# Fitting a nanobody to a YcfA family protein

A surface that mixes acidic, basic and nonpolar side chains poses a chemical problem. Covering its nonpolar groups is generally favorable, but stripping water from the charges beside them is costly unless the binder supplies suitable partners. Here a nanobody (VHH) faces such a surface on a YcfA family protein.

Target sequence: MKLPVLKAKDVIATLEKLGFQVDHVTGSHYIMRHPDGRRAVVPCHANKDVKQGVLRSIIRQAGINLEEFKKLV

Starting nanobody: QVQLQESGGGLVQAGGSLRLSCTTSGFTINDLAVSWFRQAPGEEREFVGRIYPIIDSTRYADSVKGRFTISRDNAKNTFYLQMNSLKTEDTAVYYCAAYDLSTRRHYWGQGTQVTVSS

The two are predicted to dock like this:
Amino acid sequence: MKLPVLKAKDVIATLEKLGFQVDHVTGSHYIMRHPDGRRAVVPCHANKDVKQGVLRSIIRQAGINLEEFKKLV
Amino acid sequence: QVQLQESGGGLVQAGGSLRLSCTTSGFTINDLAVSWFRQAPGEEREFVGRIYPIIDSTRYADSVKGRFTISRDNAKNTFYLQMNSLKTEDTAVYYCAAYDLSTRRHYWGQGTQVTVSS
Repeated sequence: MKLPVLKAKDVIATLEKLGFQVDHVTGSHYIMRHPDGRRAVVPCHANKDVKQGVLRSIIRQAGINLEEFKKLV
Repeated sequence: QVQLQESGGGLVQAGGSLRLSCTTSGFTINDLAVSWFRQAPGEEREFVGRIYPIIDSTRYADSVKGRFTISRDNAKNTFYLQMNSLKTEDTAVYYCAAYDLSTRRHYWGQGTQVTVSS
């Protein structure tokens, strides 16, 4: 199973399509929250790809599978 | 002494273009989410678009997608809403809003009128 290569802005946009909202920022981390209580943390470094292990964690935090995530990218 | 000020509103013919400006002061720009909203008389305020400056991420309401573009000029602490292919239904007061992600405080500008005539 192969993860896409995405920048932070792409991950945040995808999470917003799933109903997450940017709640606040701490350091270089965007804290995203869903009205149902789910939370996802996106490390934000301009023009850098999100590391594969981090992206896998974000998809888990979003509570969806990789196929659903990829459709929304 | 945190401030937002919109400018650039006016009268424009349908099919035309207009650029709105939102000048910010007293903010750390990279901590913001900057949004444009609009409100026509007798209607609820409608989201138009948003930018997160540090990651240069933008998103738009479906009604304006492909016609409106948000950009910024860091040297001037100013955000722009470029409105192209304007329609009479785009007539509204346009508001610039900032959400300071570090303090979780919201700030609004005073609004600028855009009128699109046929």

All structures and outcomes here come from computational prediction rather than measurement, so real binding may differ.

Numbering runs sequentially along each chain, not by an antibody scheme. Every substitution lies in one of the binder's three recognition loops, CDR1 to CDR3. Each design is built from and compared with the reference, the best design so far. The first reference is the starting nanobody, which has no reliably predicted position on the target.

## Ile54 to Phe

Binder Ile54, in CDR2, has no assignable contacts. What happens when Phe replaces its branched side chain with an aromatic ring?

The design ranks worse and is set aside. Neither version docks reliably, so contacts offer no explanation.

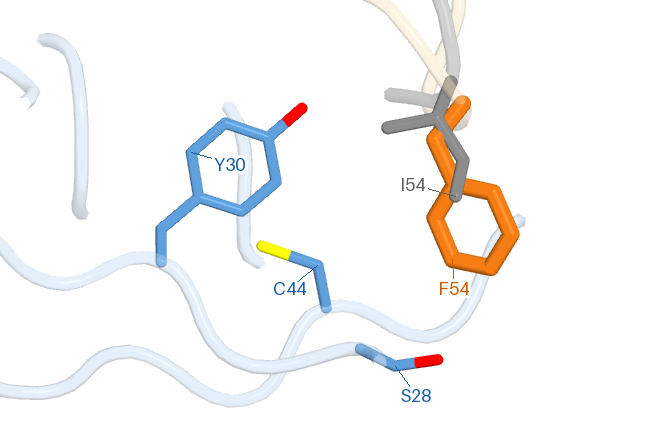
Ile54 to Phe is shown with the old side chain in gray, the new one in orange, and target Ser28, Tyr30 and Cys44 in blue. Here and below, any dashes link polar atoms that lie close in one sampled model; the text follows the consensus of the predictions, so the two can differ.

## Ile55 to Leu

Neighboring Ile55 also lacks known partners. How does Leu, equal in size but branched farther from the backbone, compare?

In this background the substitution is predicted to be harmful. The binder's placement stays uncertain, and the reference stands.

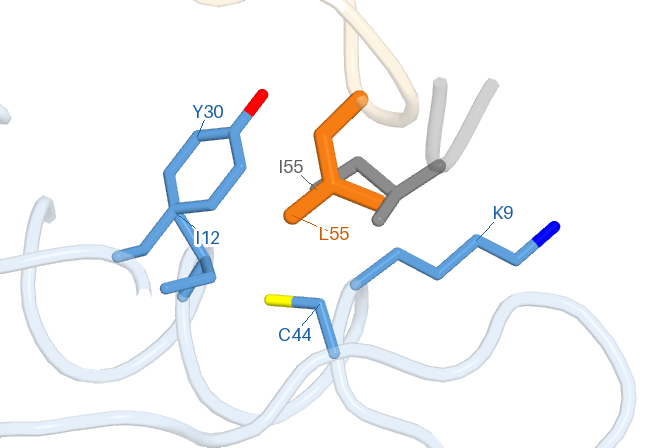
Ile55 to Leu is shown with target Lys9, Ile12, Tyr30 and Cys44.

## Arg104 to Glu

Binder Arg104 sits in CDR3, with no contacts established. What does reversing its charge with Glu do?

The reversal is computed to be unfavorable and is dropped. No dependable complex emerges to show why.

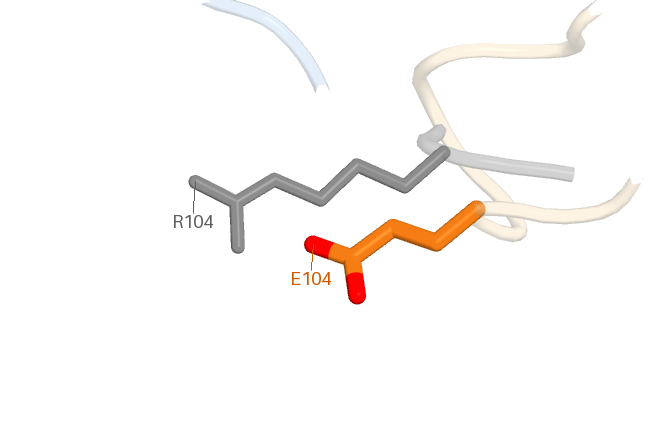
Arg104 to Glu is shown with the old binder laid onto the new pose and no target residue close enough to draw.

## Tyr52 to Leu, Arg59 to Tyr and Arg104 to Ser

Binder Tyr52 and Arg59 in CDR2, like Arg104, have no defined partners. What if they become Leu, Tyr and Ser respectively, removing two positive charges?

The combination ranks worse and is discarded. Docking remains unresolved, and no single substitution can be blamed.

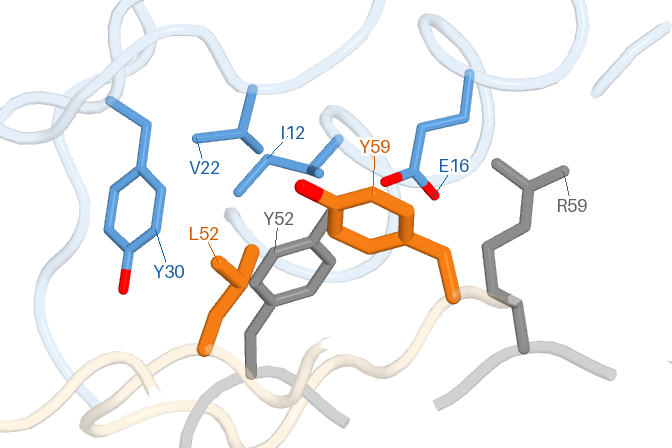
Tyr52 to Leu and Arg59 to Tyr appear with target Ile12, Glu16, Val22 and Tyr30.

## Tyr52 to Ile, Arg104 to Gly and His106 to Leu

Contacts are likewise unknown for binder Tyr52 and the CDR3 residues Arg104 and His106. How do the less polar Ile, Gly and Leu fare in their places?

Together they are predicted to be harmful, again without an interpretable interface. None is carried forward.

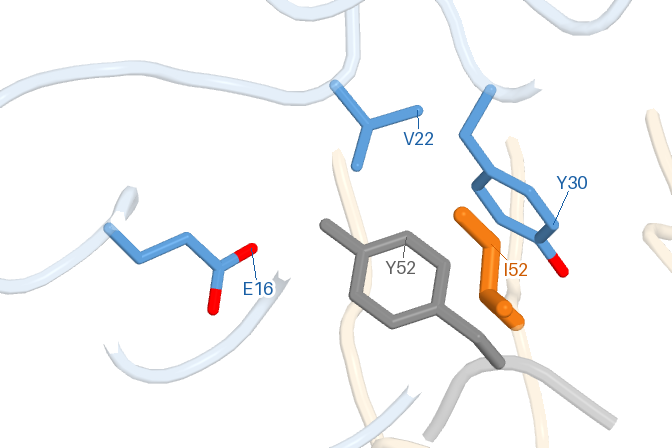
Tyr52 to Ile appears with target Glu16, Val22 and Tyr30.

## Ser57 to Glu

Binder Ser57 is a small CDR2 residue with no assigned partner. What follows from a longer, negatively charged Glu?

This design ranks worse, so Ser stays. Without a trustworthy placement, the cause is unclear.

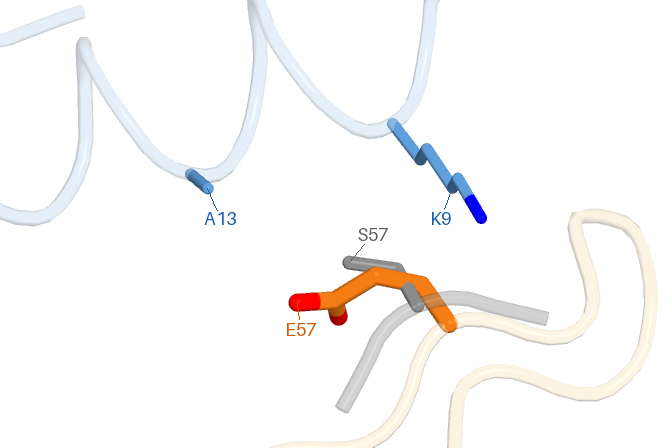
Ser57 to Glu is shown with target Lys9 and Ala13.

## Arg104 to Tyr

The contacts of binder Arg104 are still undefined. How does a neutral, aromatic Tyr compare?

Tyr is computed to be unfavorable, and Arg remains. Both single substitutions here fall short, though neither supplies a structural reason.

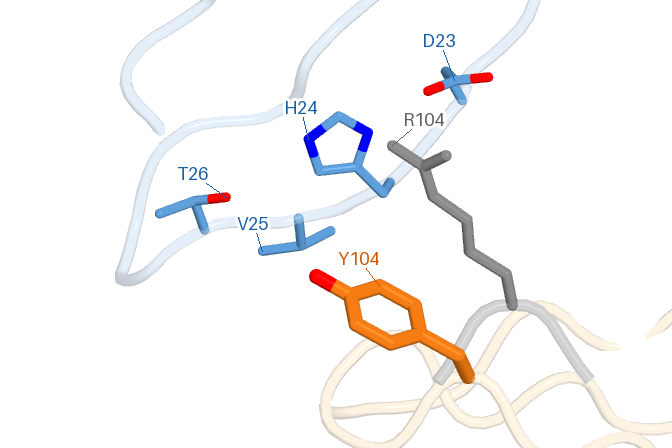
Arg104 to Tyr is shown with target Asp23, His24, Val25 and Thr26.

## Ile55 to Gln

Binder Ile55 has no established contacts, and its side chain cannot form hydrogen bonds. What changes with Gln, whose amide can?

The substitution is predicted to be helpful, and this design becomes the reference. The binder now takes a definite position, with Gln55 resting against target Lys7 and Lys9 and hydrogen bonding to the backbone of target Lys9 and Ala46. These directional bonds plausibly help fix the loop in place.

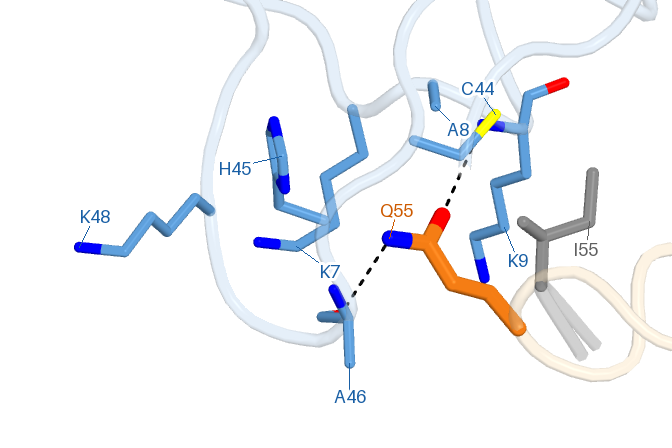
Ile55 to Gln appears with target residues including Lys7, Lys9, Cys44 and Ala46.

## Ala33 to Ile, Tyr52 to Ile and Gln55 to Leu

Binder Ala33, in CDR1, makes no consistent contact. Tyr52 lies against target Glu16 and Val22 and hydrogen bonds to that Glu, while Gln55 holds the target backbone. What happens when they become Ile, Ile and Leu?

The design ranks far better and becomes the reference. The binder shifts: Ile33 meets target Val22, Ile52 grazes target Ile12 and Tyr30, and Leu55 lies against target Lys9 and Tyr30. Binder Arg50 gains a salt bridge to target Glu16, which binder Arg59 now also touches. Meanwhile, binder Ile54 loses its contacts with target Ala8 and Ile12 and its backbone hydrogen bond to target Tyr30.

Removing the Tyr ring may open Glu16 to the arginines while Ile33 takes over at Val22. No substitution can be credited alone, however. Ile52 and Leu55 each appear in an earlier unfavorable design, which suggests that context matters.

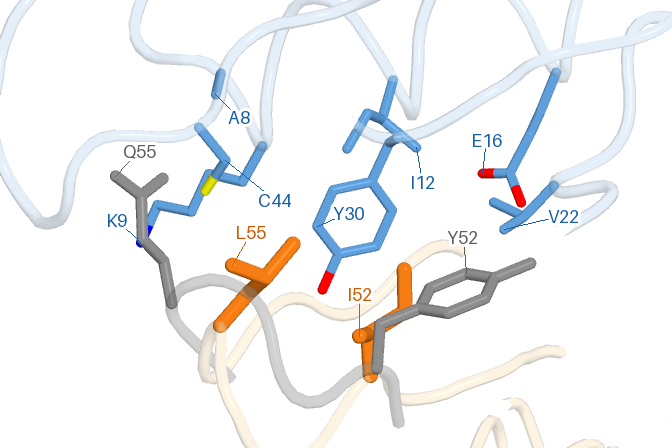
Gln55 to Leu and Tyr52 to Ile appear with target residues including Lys9, Ile12, Glu16, Val22 and Tyr30.

## Ser57 to Thr

Binder Ser57 now sits against target Lys9. What is the effect of Thr, which keeps the hydroxyl and adds a methyl group?

It is predicted to be very harmful, and Ser is retained. The binder no longer docks reliably, perhaps because a branched side chain crowds the lysine or alters the loop's shape.

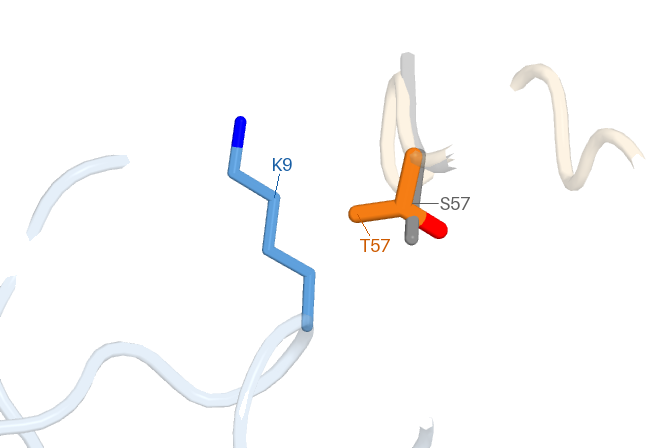
Ser57 to Thr is shown beside target Lys9, with the variant laid onto the earlier design's pose.

## Ile54 to Arg

Binder Ile54 only brushes target Tyr30. How does a long, positively charged Arg fare here?

The substitution is computed to be strongly favorable, giving a new reference. Arg54 lightly touches target Val25, Gly27 and Tyr30, and binder Leu55 gains a contact with target Cys44. Arg may suit a position with little burial better than Ile does, but no new salt bridge appears, and these modest contacts do not fully explain so large a gain.

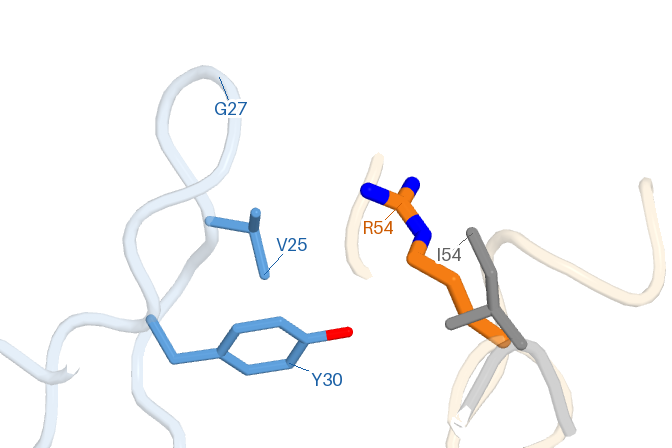
Ile54 to Arg is shown with target Val25, Gly27 and Tyr30.

## Leu55 to Asp

Binder Leu55 nestles among target Lys9, Tyr30 and Cys44. What happens when Asp brings a negative charge near that lysine?

The design ranks far worse and is dropped. Its placement becomes uncertain, probably because a short carboxylate pays heavily for losing water in this largely nonpolar spot. The earlier gain with Gln involves a longer, neutral side chain in a different pose.

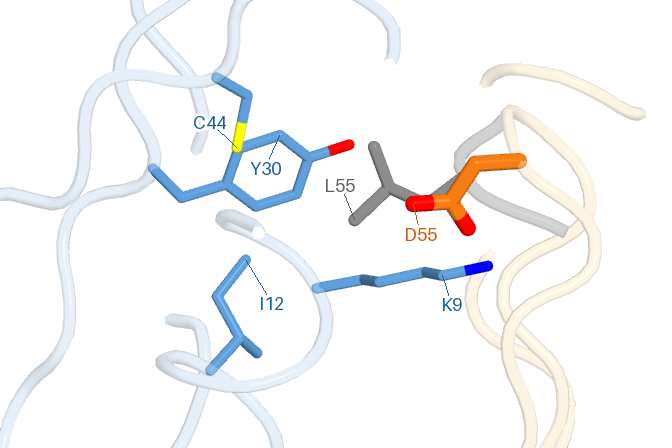
Leu55 to Asp is laid onto the earlier design's pose, beside target Lys9, Ile12, Tyr30 and Cys44.

## Ser57 to Glu, Tyr99 to Lys and Arg104 to Tyr

Binder Ser57 touches target Lys9. In CDR3, Tyr99 rests on target Asp23 and hydrogen bonds to its backbone, while Arg104 forms a salt bridge with that Asp and contacts target His24. What do Glu, Lys and Tyr do in their respective places?

The set is computed to be highly unfavorable and is not kept. No dependable interface remains. Any new charge pairs apparently fail to repay the disruption of existing contacts, though the three effects cannot be separated.

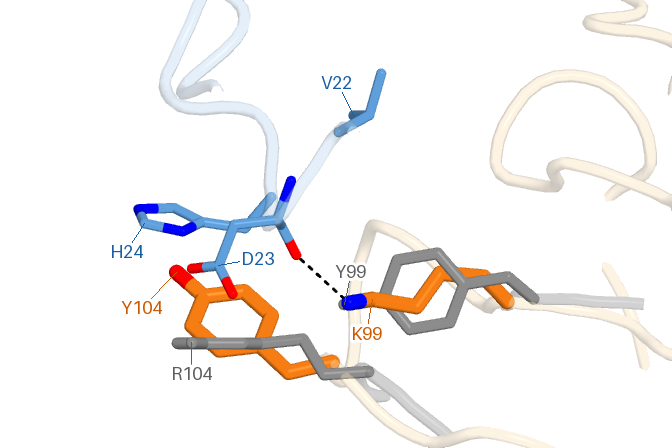
Tyr99 to Lys and Arg104 to Tyr appear with target Val22, Asp23 and His24.

## Leu55 to Ile

Binder Leu55 contacts target Lys9, Tyr30 and Cys44. How does the original Ile compare in this setting?

The exchange is predicted to be harmless, ranking about the same, and the reference keeps Leu. Ile55 reaches the same three residues, suggesting that nonpolar bulk now matters more than branching.

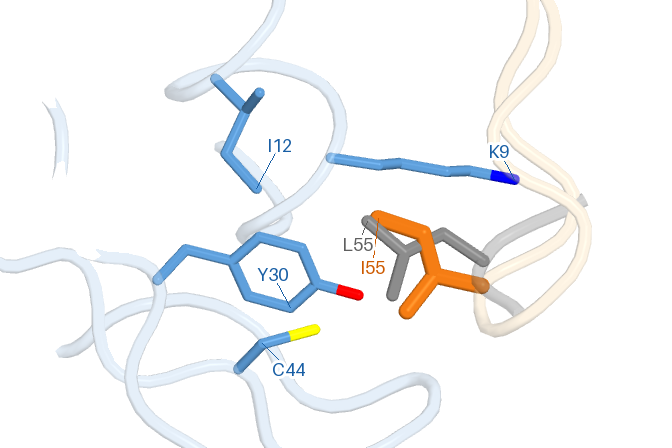
Leu55 to Ile is shown with target Lys9, Ile12, Tyr30 and Cys44.

## Arg50 to Thr

Binder Arg50, in CDR2, forms a salt bridge with target Glu16. What results from a small, polar Thr?

Thr ranks far worse, so Arg stays. The binder loses its defined position, likely because Thr has neither the charge nor the reach to pair with the glutamate.

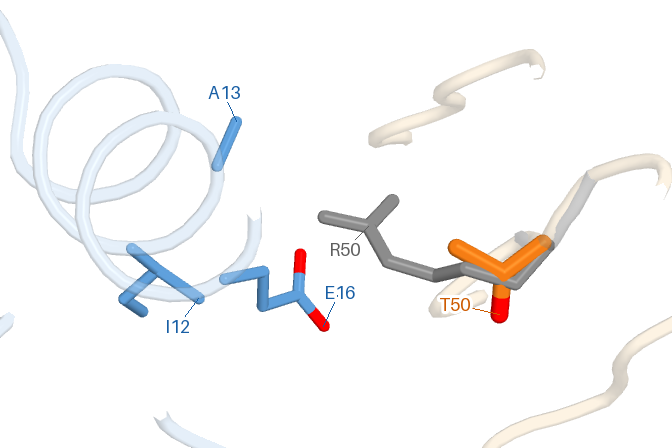
Arg50 to Thr is laid onto the earlier design's pose, beside target Ile12, Ala13 and Glu16.

## Arg59 to Tyr

Binder Arg59 runs along the target helix at Ala13, Glu16 and Lys17, making a second salt bridge to Glu16. How does Tyr fare against this surface?

It is predicted to be very harmful and is discarded. The binder still docks, but Tyr59 touches only target Lys17. The lost charge pair and reduced helix coverage probably account for the drop.

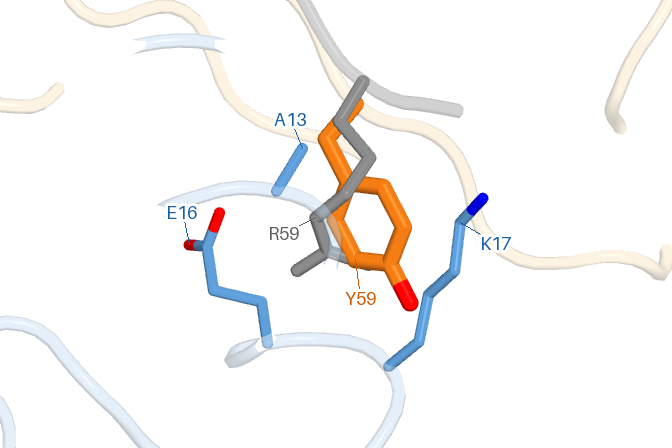
Arg59 to Tyr is shown with target Ala13, Glu16 and Lys17.

## Ile52 to Gln

Binder Ile52 makes only glancing contact with target Ile12 and Tyr30. What does a polar Gln do here?

The design ranks far worse, and Ile is kept. Reliable docking disappears, which such light contacts hardly explain. Ile may help shape CDR2 or offer a nonpolar surface that an amide cannot.

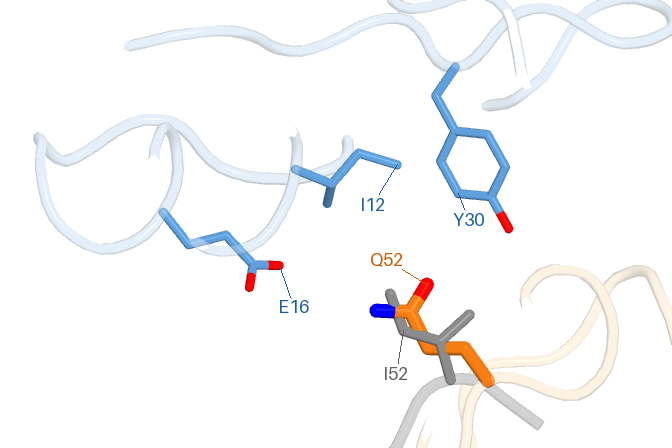
Ile52 to Gln appears with target Ile12, Glu16 and Tyr30.

## Arg50 to Leu

Binder Arg50 reaches target Glu16 with a charged tip on a hydrocarbon stem. What happens with Leu, which offers hydrocarbon alone?

Leu is computed to be strongly unfavorable and is not adopted. The complex becomes ill defined, suggesting that nonpolar bulk cannot replace the salt bridge.

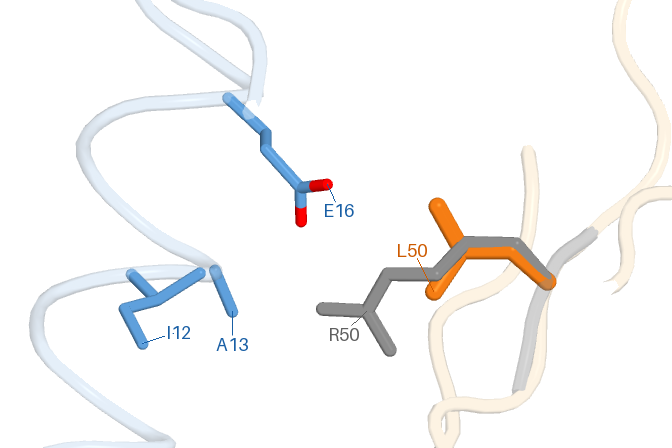
Arg50 to Leu is laid onto the earlier design's pose, with target Ile12, Ala13 and Glu16.

## Arg50 to Tyr

Binder Arg50 offers target Glu16 both charge and hydrogen bond donors. How does Tyr, a large but neutral donor, compare?

This design ranks far worse, leaving the reference unchanged. It too lacks a dependable placement. With three different neutral replacements all costly, the charge pair is the likeliest requirement.

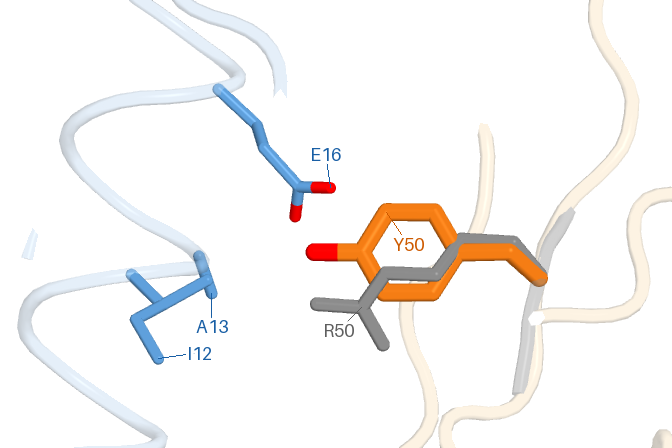
Arg50 to Tyr is laid onto the earlier design's pose, near target Ile12, Ala13 and Glu16.

## Ala33 to Ile, Tyr52 to Ile, Ile54 to Arg and Ile55 to Leu together

The best design overall carries these four substitutions. It ranks far better than the starting nanobody and has a confidently predicted interface.

Final sequence: QVQLQESGGGLVQAGGSLRLSCTTSGFTINDLIVSWFRQAPGEEREFVGRIIPRLDSTRYADSVKGRFTISRDNAKNTFYLQMNSLKTEDTAVYYCAAYDLSTRRHYWGQGTQVTVSS

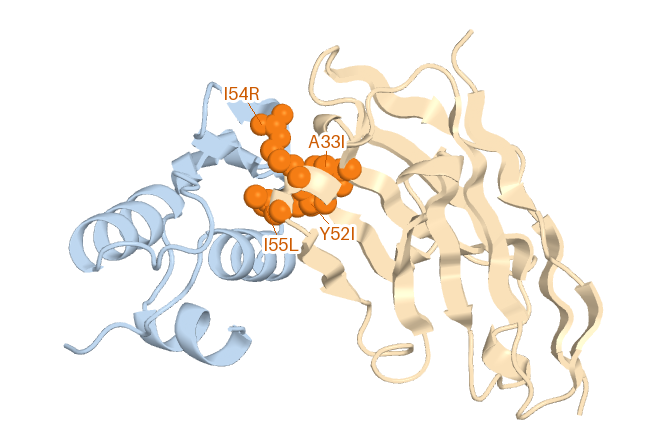
The whole final complex is shown with the target in pale blue, the binder in pale orange, and side chains that differ from the start as orange spheres.

## What this target wants from a binder

The predictions favor arginines at binder positions 50 and 59, both paired with target Glu16. Nearby they favor Leu or Ile at binder position 55, against target Lys9, Tyr30 and Cys44, and a small Ser at 57. They also prefer binder Ile52 to Gln and Arg54 to Ile, for reasons the contacts leave unclear.

Along the target strand, the modelled interface sets nonpolar binder Ile33 and Leu101 on target Val22 and Val25 respectively. Binder Tyr99 and Arg104 hold target Asp23 through a backbone hydrogen bond and a salt bridge, although none of these four is tested alone in this pose.

In this arrangement, the predictions argue against neutral replacements for binder Arg50 or Arg59, Asp at 55, Thr at 57, and changing Ser57, Tyr99 and Arg104 together. They favor keeping established charge pairs and nonpolar contacts over adding an acidic side chain simply because a target lysine lies close by.